Side-chain swaps in a nanobody against HspQ

A tryptophan sits on a helix of heat shock protein HspQ from Gammaproteobacteria, with a methionine one turn away. Together with nearby strands and loops, they form the target site for a 119-residue nanobody. All structures and binding outcomes here are computed predictions, and none has been measured.

The target sequence is: MENDILFNIGQLIYHKKFNYRGVIIDVDPHFMLTEQWYQKMANSQPPKDQPWYHVLVHNSAQQTYVAQRNLTDDKSQKPINHPEIDHHFSGFSEGKYNLGLRIN

The starting binder is: DVQLVESGGGLVQAGGSLRLSCAASGFSSQSIYQYWGRQAPGKGREWVSGIEIFPGITAYASSVKGRFTISRDNAKNTLYLQMNNLKPEDTALYYCARLNFRLLSREYWGQGTQVTVSS

Co-folded model of the target and the binder:
């Protein structure tokens, strides 16, 4: 269906509407916030049955929750400045962040 | 431990102004959205205004747009609602809330602060 995940954890992304860079730290297969937030704050009414992404915002201490259609690849290949980067990733190479191998 | 404490309510004449505050103890990057709601006697809860913490996008119910302004002081971890040109229909218990994105998206509300607008 329309649930294809286009962006992966560790991928650099660019928010097309608000013009900011970020990195994906998690993916929901569909919208998982409240109906109130969606109706009141999601002005463009993006489809709820598509992937929504948890994003660490470049040059910020904040996270955002973003519908797939508002994102595109970030072609800069530059690291993200965010205080929580090392909580989620073990390294950065070839324009993306890498997860550490978790062997228990 | 995070708590929400509203203040700034009171009795005011129509046309007057009040500024509500909502202080939150603790800080979390998982808080992405805060809002003000209100509940008038005998009515359900009504969303009044909300703010996405980043990038600071605000939204307002049509009944308050142009009269109310939501804002946030990140250094004080405090949410504000400036209410101007108050009307008797604005009389309600005003509460602040926050939404965290992780796992269960729960809305937490403070106890509220009463606003009463006399004609």
């Amino acid at each position: 269906m329309e649930n294809d995940i286009l962006f992966n954890i560790g991928q650099l992304i660019y928010h097309k509407k608000f013009n900011y860079r970020g990195v994906i730290i998690d993916v929901d297969p569909h919208f998982m916030l409240t109906e109130q937030w969606y109706q009141k704050m999601a002005n463009s009414q993006p489809p709820k049955d598509q992937p929504w992404y948890h994003v660490l915002v470049h040059n910020s201490a904040q996270q955002t929750y973003v519908a797939q259609r508002n994102l595109t690849d970030d072609k800069s290949q530059k690291p993200i400045n965010h205080p929580e980067i090392d909580h989620h990733f073990s390294g950065f190479s070839e324009g993306k962040y890498n997860l550490g191998l978790r062997i228990n | 431990d995070v708590q929400l404490v509203e203040s700034g309510g009171g009795l005011v004449q129509a046309g007057g102004s009040l500024r509500l505050s909502c202080a939150a103890s603790g800080f979390s990057s998982q808080s992405i959205y805060q809002y003000w709601g209100r509940q008038a006697p005998g009515k359900g809860r009504e969303w009044v205004s909300g703010i996405e913490i980043f990038p600071g996008i605000t939204a307002y119910a049509s009944s308050v747009k142009g009269r109310f302004t939501i804002s946030r002081d990140n250094a004080k971890n405090t949410l504000y609602l400036q209410m101007n040109n108050l009307k008797p229909e604005d009389t309600a218990l005003y509460y602040c809330a926050r939404l965290n994105f992780r796992l269960l998206s729960r809305e937490y509300w403070g106890q509220g602060t009463q606003v009463t607008v006399s004609s």

Numbering runs sequentially along each chain and follows no antibody scheme, and the target's tryptophan and methionine are W37 and M41. Each variant is built on, and compared with, the best design so far, called the reference.

Does the S105G variant improve predicted binding? No, it is a large regression. The binder's S105, in CDR3, only grazes target T34, yet with glycine there the complex cannot be modelled with confidence. So light a contact does not explain the loss, though glycine may make the loop too flexible.

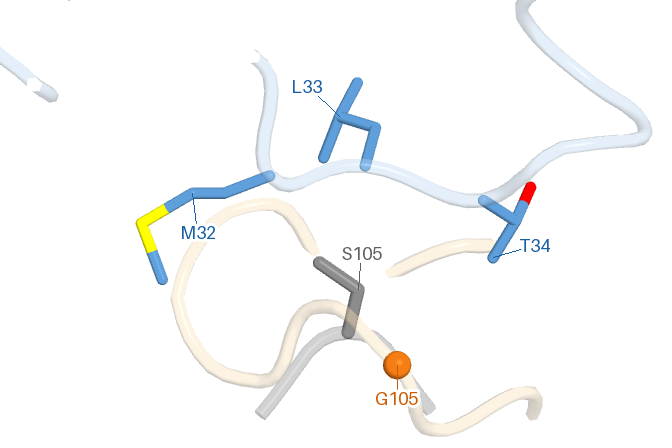
S105G is laid onto the reference pose, with the old side chain in gray, the new residue in orange and target M32, L33 and T34 in blue. Dashes in these pictures mark polar contacts in a single prediction; some don't hold up in repeat predictions, and the text doesn't count them.

What is Q30S+L104R likely to do to binding? It is predicted to enhance it, and this variant becomes the reference. Neither old residue holds a steady contact. The new S30 in CDR1 brushes target Q63 and E84, while R104 in CDR3 stays unengaged. Elsewhere, binder E52 gains a hydrogen bond to target W37, and binder F101 meets target L33. Neither swap can be credited alone.

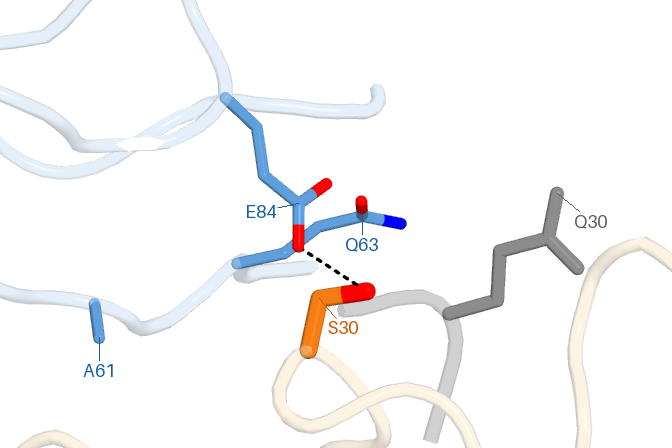
Q30S is shown near target A61, Q63 and E84, with the old binder laid onto the new pose.

Does Y33T leave the target bound more firmly than the reference does? No, far less firmly, by prediction. This CDR1 tyrosine lies against target W37 and M41, and the threonine variant has no reliable placement. Threonine is probably too short to cover those hydrophobic side chains as a ring can.

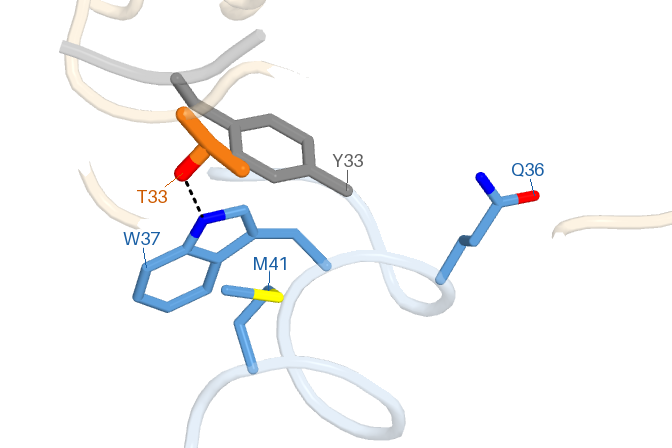
Y33T appears with target Q36, W37 and M41.

Is F101A an improvement in modelled binding? Yes, a large one, and it is carried forward. The CDR3 phenylalanine touches target L33, H54, Q63 and Y65, of which alanine keeps only L33. Binder L99 now reaches target W37 and binder S105 reaches target L33, although binder I32 leaves target Q63 and binder E52 loses its hydrogen bond. The ring may have been crowding the loop, so that fewer contacts here allow a better fit.

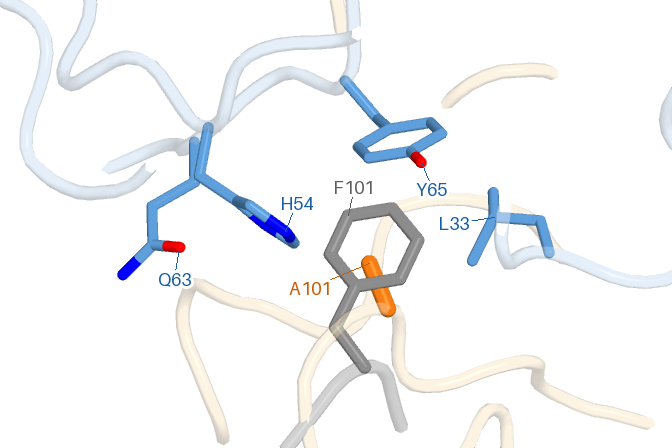
F101A is shown among target L33, H54, Q63 and Y65.

How is I32V+A101K likely to affect binding? It is expected to diminish it greatly. In the reference, I32 of CDR1 rests on target W37 and A101 on target L33, whereas the variant finds no convincing fit. Valine shortens a hydrophobic contact, and lysine brings length and charge beside a leucine. Either could be responsible.

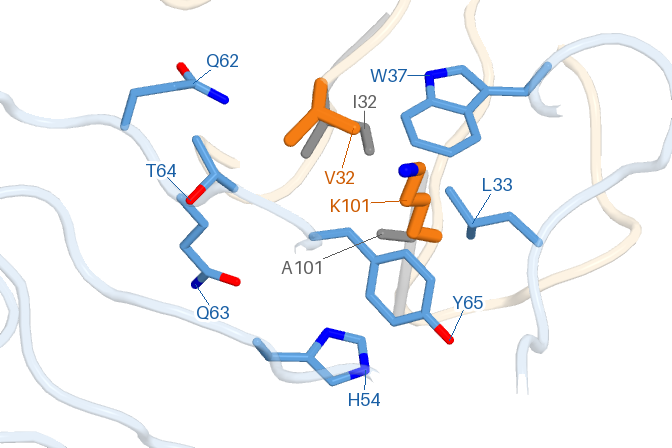
I32V+A101K is laid onto the reference pose, near target residues including L33, W37, H54 and Y65.

Is the target held more firmly with I53L+L99I? No, it is predicted to be held less firmly. In CDR2, leucine keeps the contact that I53 makes with target Q62. In CDR3, I99 keeps target T34 but loses W37. That loss may outweigh gains elsewhere, such as binder E52's restored hydrogen bond to W37, but the swaps are not tested separately.

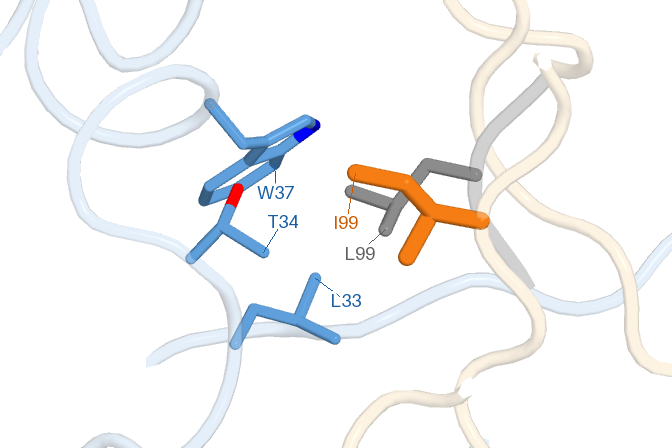
L99I is shown beside target L33, T34 and W37.

Does E52G+P55L represent an improvement in computed binding? No, a severe regression. In the reference's CDR2, E52 lies along target W37 and M41 while P55 meets target F18. The variant yields no trustworthy complex. Removing one side chain and replacing a rigid proline could disturb both the contacts and the shape of the loop.

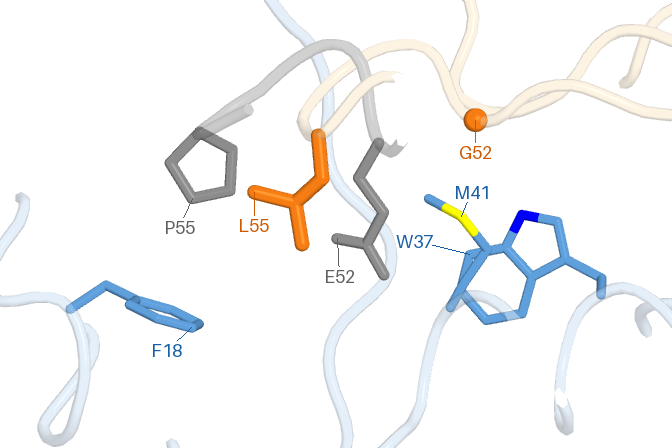
E52G+P55L appears with target F18, W37 and M41.

What is P55A alone likely to do? The prediction is much weaker binding. Without the proline that sits against target F18, the binder again has no dependable position. Both variants lacking this proline fare badly, which suggests that its ring shapes the CDR2 turn, supplies a nonpolar surface for F18, or both.

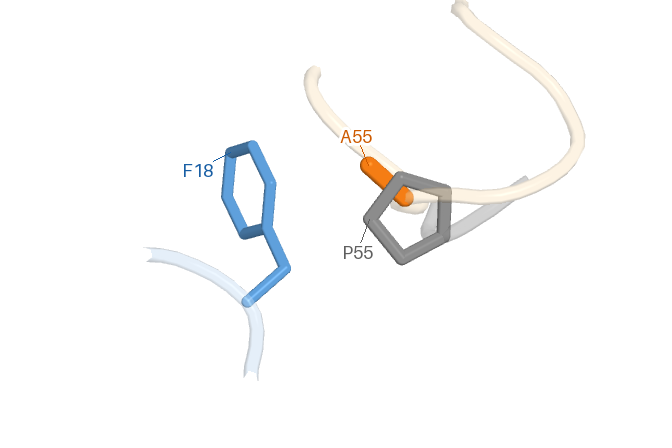
P55A is laid onto the reference pose beside target F18.

Does T58A give a firmer hold on the target? No, the modelled hold is about as firm, and the reference stays. The CDR2 threonine only skims target M41, and alanine makes no lasting contact. Binder E52 regains its hydrogen bond to target W37 without evident benefit. The threonine side chain seems to contribute little.

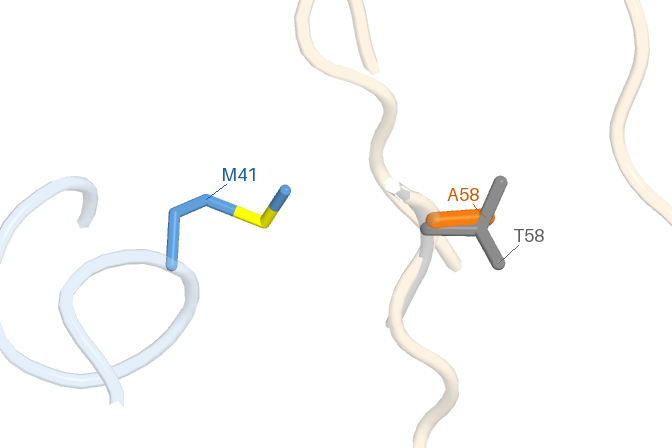
T58A is shown next to target M41.

Does Y35H+G50F improve predicted binding? No, it falls far behind. Binder Y35 in CDR1 leans on target Q36, and G50 in CDR2 lies just within reach of target M41. No clear binding arrangement emerges for the variant. Phenylalanine may not fit where glycine sits, or histidine may be a poor substitute for the larger tyrosine.

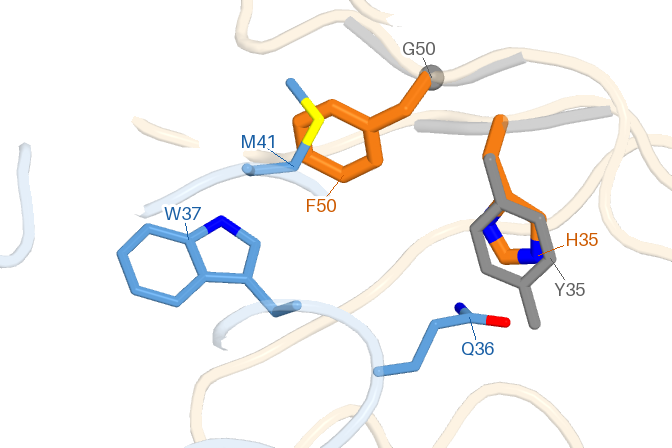
Y35H+G50F is laid onto the reference pose near target Q36, W37 and M41.

What should we expect F27V to do to binding? Likely nothing, as it is predicted to roughly match the reference, which is retained. The CDR1 phenylalanine has only a glancing contact with target Q62, and valine has no steady one. Even a large aromatic residue can apparently be spared at the rim of an interface.

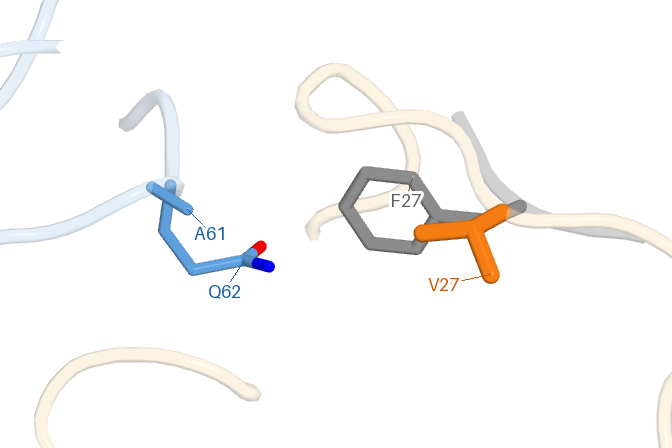
F27V appears near target A61 and Q62.

Does S31P+F54Y leave the target more firmly bound? No, much less firmly in the prediction. The backbone of S31 in CDR1 hydrogen bonds to target Q62, a residue that proline hardly reaches. In CDR2, Y54 keeps the phenylalanine's contacts with target Y20, V57, Q62 and T64, but the losses elsewhere include binder S29's hydrogen bond to target E84. Proline may distort CDR1, or the added hydroxyl may sit poorly in a partly nonpolar pocket.

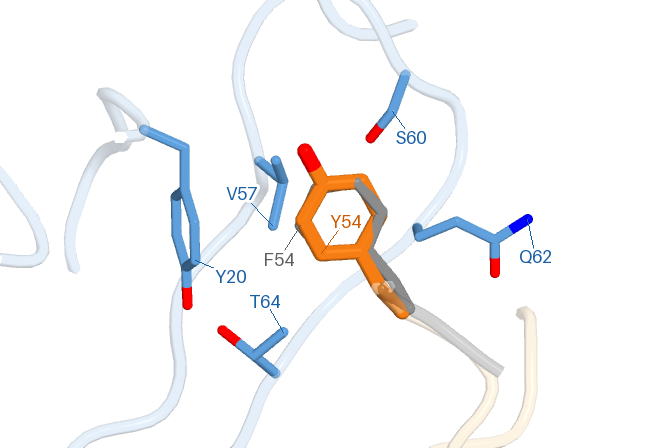
F54Y is shown among target Y20, V57, S60, Q62 and T64.

Is S105W an improvement in modelled binding? No, a large regression. The binder's serine now hydrogen bonds to the backbone of target M32 and touches L33. Tryptophan keeps both interactions and spreads over target M32, H54 and Y65, while binder R104 gains a salt bridge with target D28. However, binder S29 loses its bond to target E84, and binder L99 leaves target W37. The added bulk may shift the binder away from more valuable contacts.

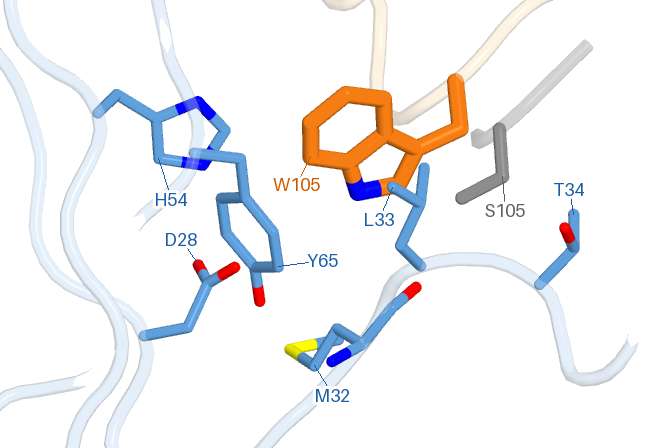
S105W appears with target D28, M32, L33, T34, H54 and Y65.

What is I57D likely to do to binding? It is predicted to diminish it. The CDR2 isoleucine rests against target F18, whereas aspartate only brushes target F18 and M41, and binder L99 loses target T34. A charged group that prefers water is probably a poor partner for this nonpolar patch.

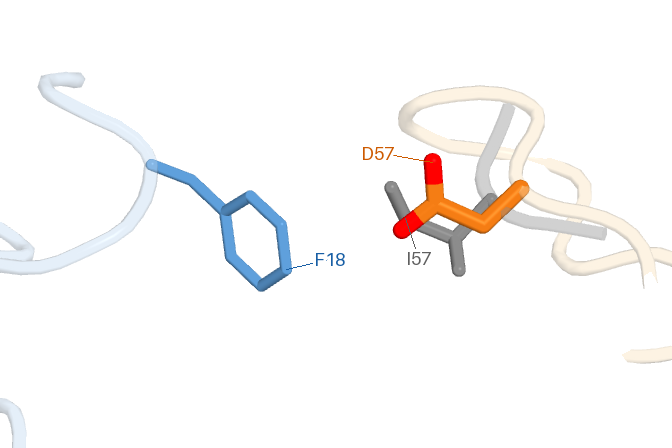
I57D is shown beside target F18.

Does G50I+I57Y grip the target more firmly than the reference? No, the computed grip is far weaker. Binder G50 lightly touches target M41 and binder I57 meets target F18, but with both enlarged the binder cannot be placed reliably. Both variants with bulk at position 50 do badly, which hints at limited room, although each carries another swap.

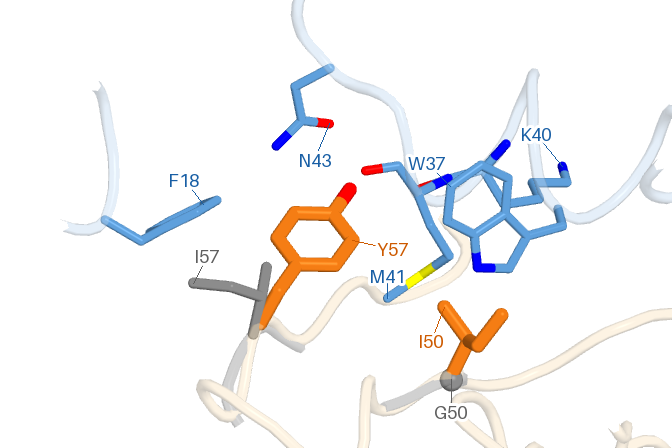
G50I+I57Y is laid onto the reference pose near target F18, W37, K40, M41 and N43.

Does I32L improve predicted binding? No, it is a major regression. The binder's isoleucine contacts target W37, while leucine lies against target T64 and Y65 instead. These side chains have the same atoms and differ in where they branch, so exact shape seems to matter at this CDR1 position.

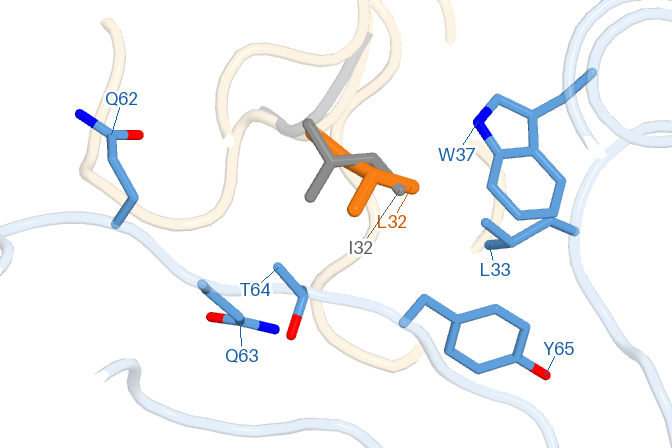
I32L is shown among target residues including W37, T64 and Y65.

How is F54E likely to change binding? It is expected to weaken it sharply. The binder's phenylalanine nestles among target Y20, V57, Q62 and T64, and the glutamate variant has no credible bound position. Trading the ring for a charge probably sacrifices hydrophobic contact and adds the cost of taking a carboxylate out of water.

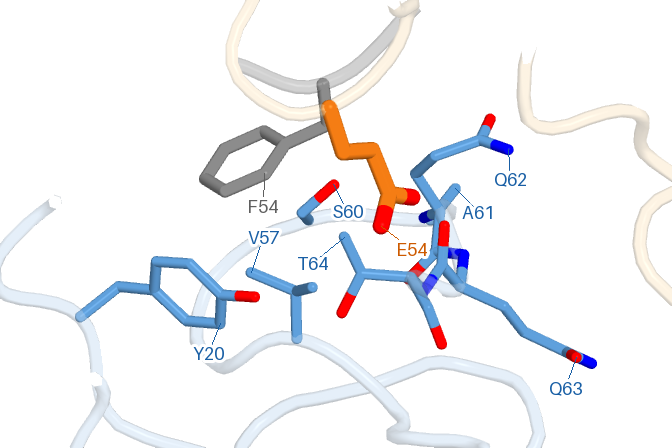
F54E is laid onto the reference pose among target residues including Y20, V57, Q62 and T64.

Is the target bound more firmly with S31D? Yes, more firmly by prediction, and this variant becomes the reference. Aspartate keeps the serine's backbone hydrogen bond to target Q62, while binder L99 loses target T34 and binder S105 loses its packing against target L33. These contacts do not explain the gain.

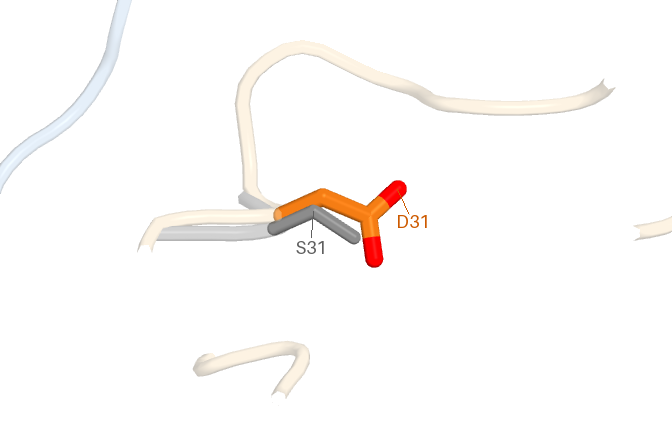
S31D is shown with no target residue close enough to be drawn.

Does A59F represent an improvement in computed binding? No, a regression. Both alanine and phenylalanine at this CDR2 position touch target M41, but in the variant the binder's framework residue W47 loses target Q36. The ring may nudge its neighbor aside while reaching no new partner itself.

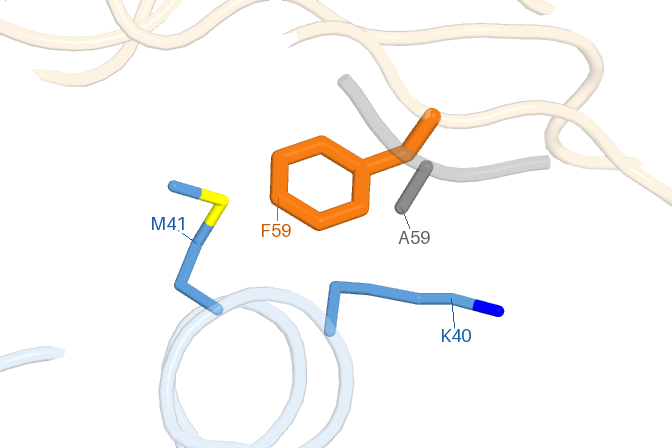
A59F appears beside target K40 and M41.

The best design overall carries Q30S+S31D+F101A+L104R. It is predicted to bind far better than the start, and its interface is modelled with confidence.

Its sequence is: DVQLVESGGGLVQAGGSLRLSCAASGFSSSDIYQYWGRQAPGKGREWVSGIEIFPGITAYASSVKGRFTISRDNAKNTLYLQMNNLKPEDTALYYCARLNARLRSREYWGQGTQVTVSS

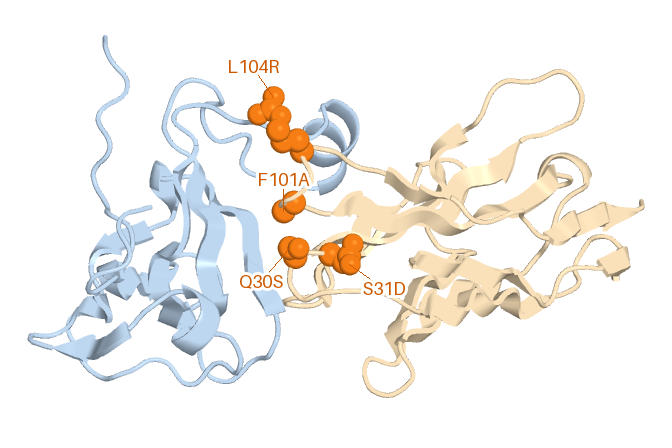
The whole complex is shown with the target in pale blue, the binder in pale orange and the side chains that differ from the start as orange spheres.

So what does HspQ want from a binder? The predictions favor a close, largely nonpolar cover over the target's W37 and M41, supplied by binder Y33, E52, A59 and L99, with binder Y35 and W47 against target Q36 on the same helix. In CDR2 they favor phenylalanine at 54 for the pocket around target Y20 and V57, and proline at 55 and a hydrophobic isoleucine at 57 for target F18.

Along the polar edge formed by target Q62, Q63 and E84, they favor hydrogen bonds from binder S29 and the backbone of position 31, where aspartate does better than serine. They also prefer isoleucine at binder position 32, a small alanine at 101 and serine at 105, while positions 27 and 58 tolerate smaller residues.

The predictions argue against negative charge at binder positions 54 and 57, against giving up the rings at 33 and 55, and against bulk at 59, 101, 105 and possibly 50. On this surface, they reward a side chain that fits its space over one that simply touches more of the target.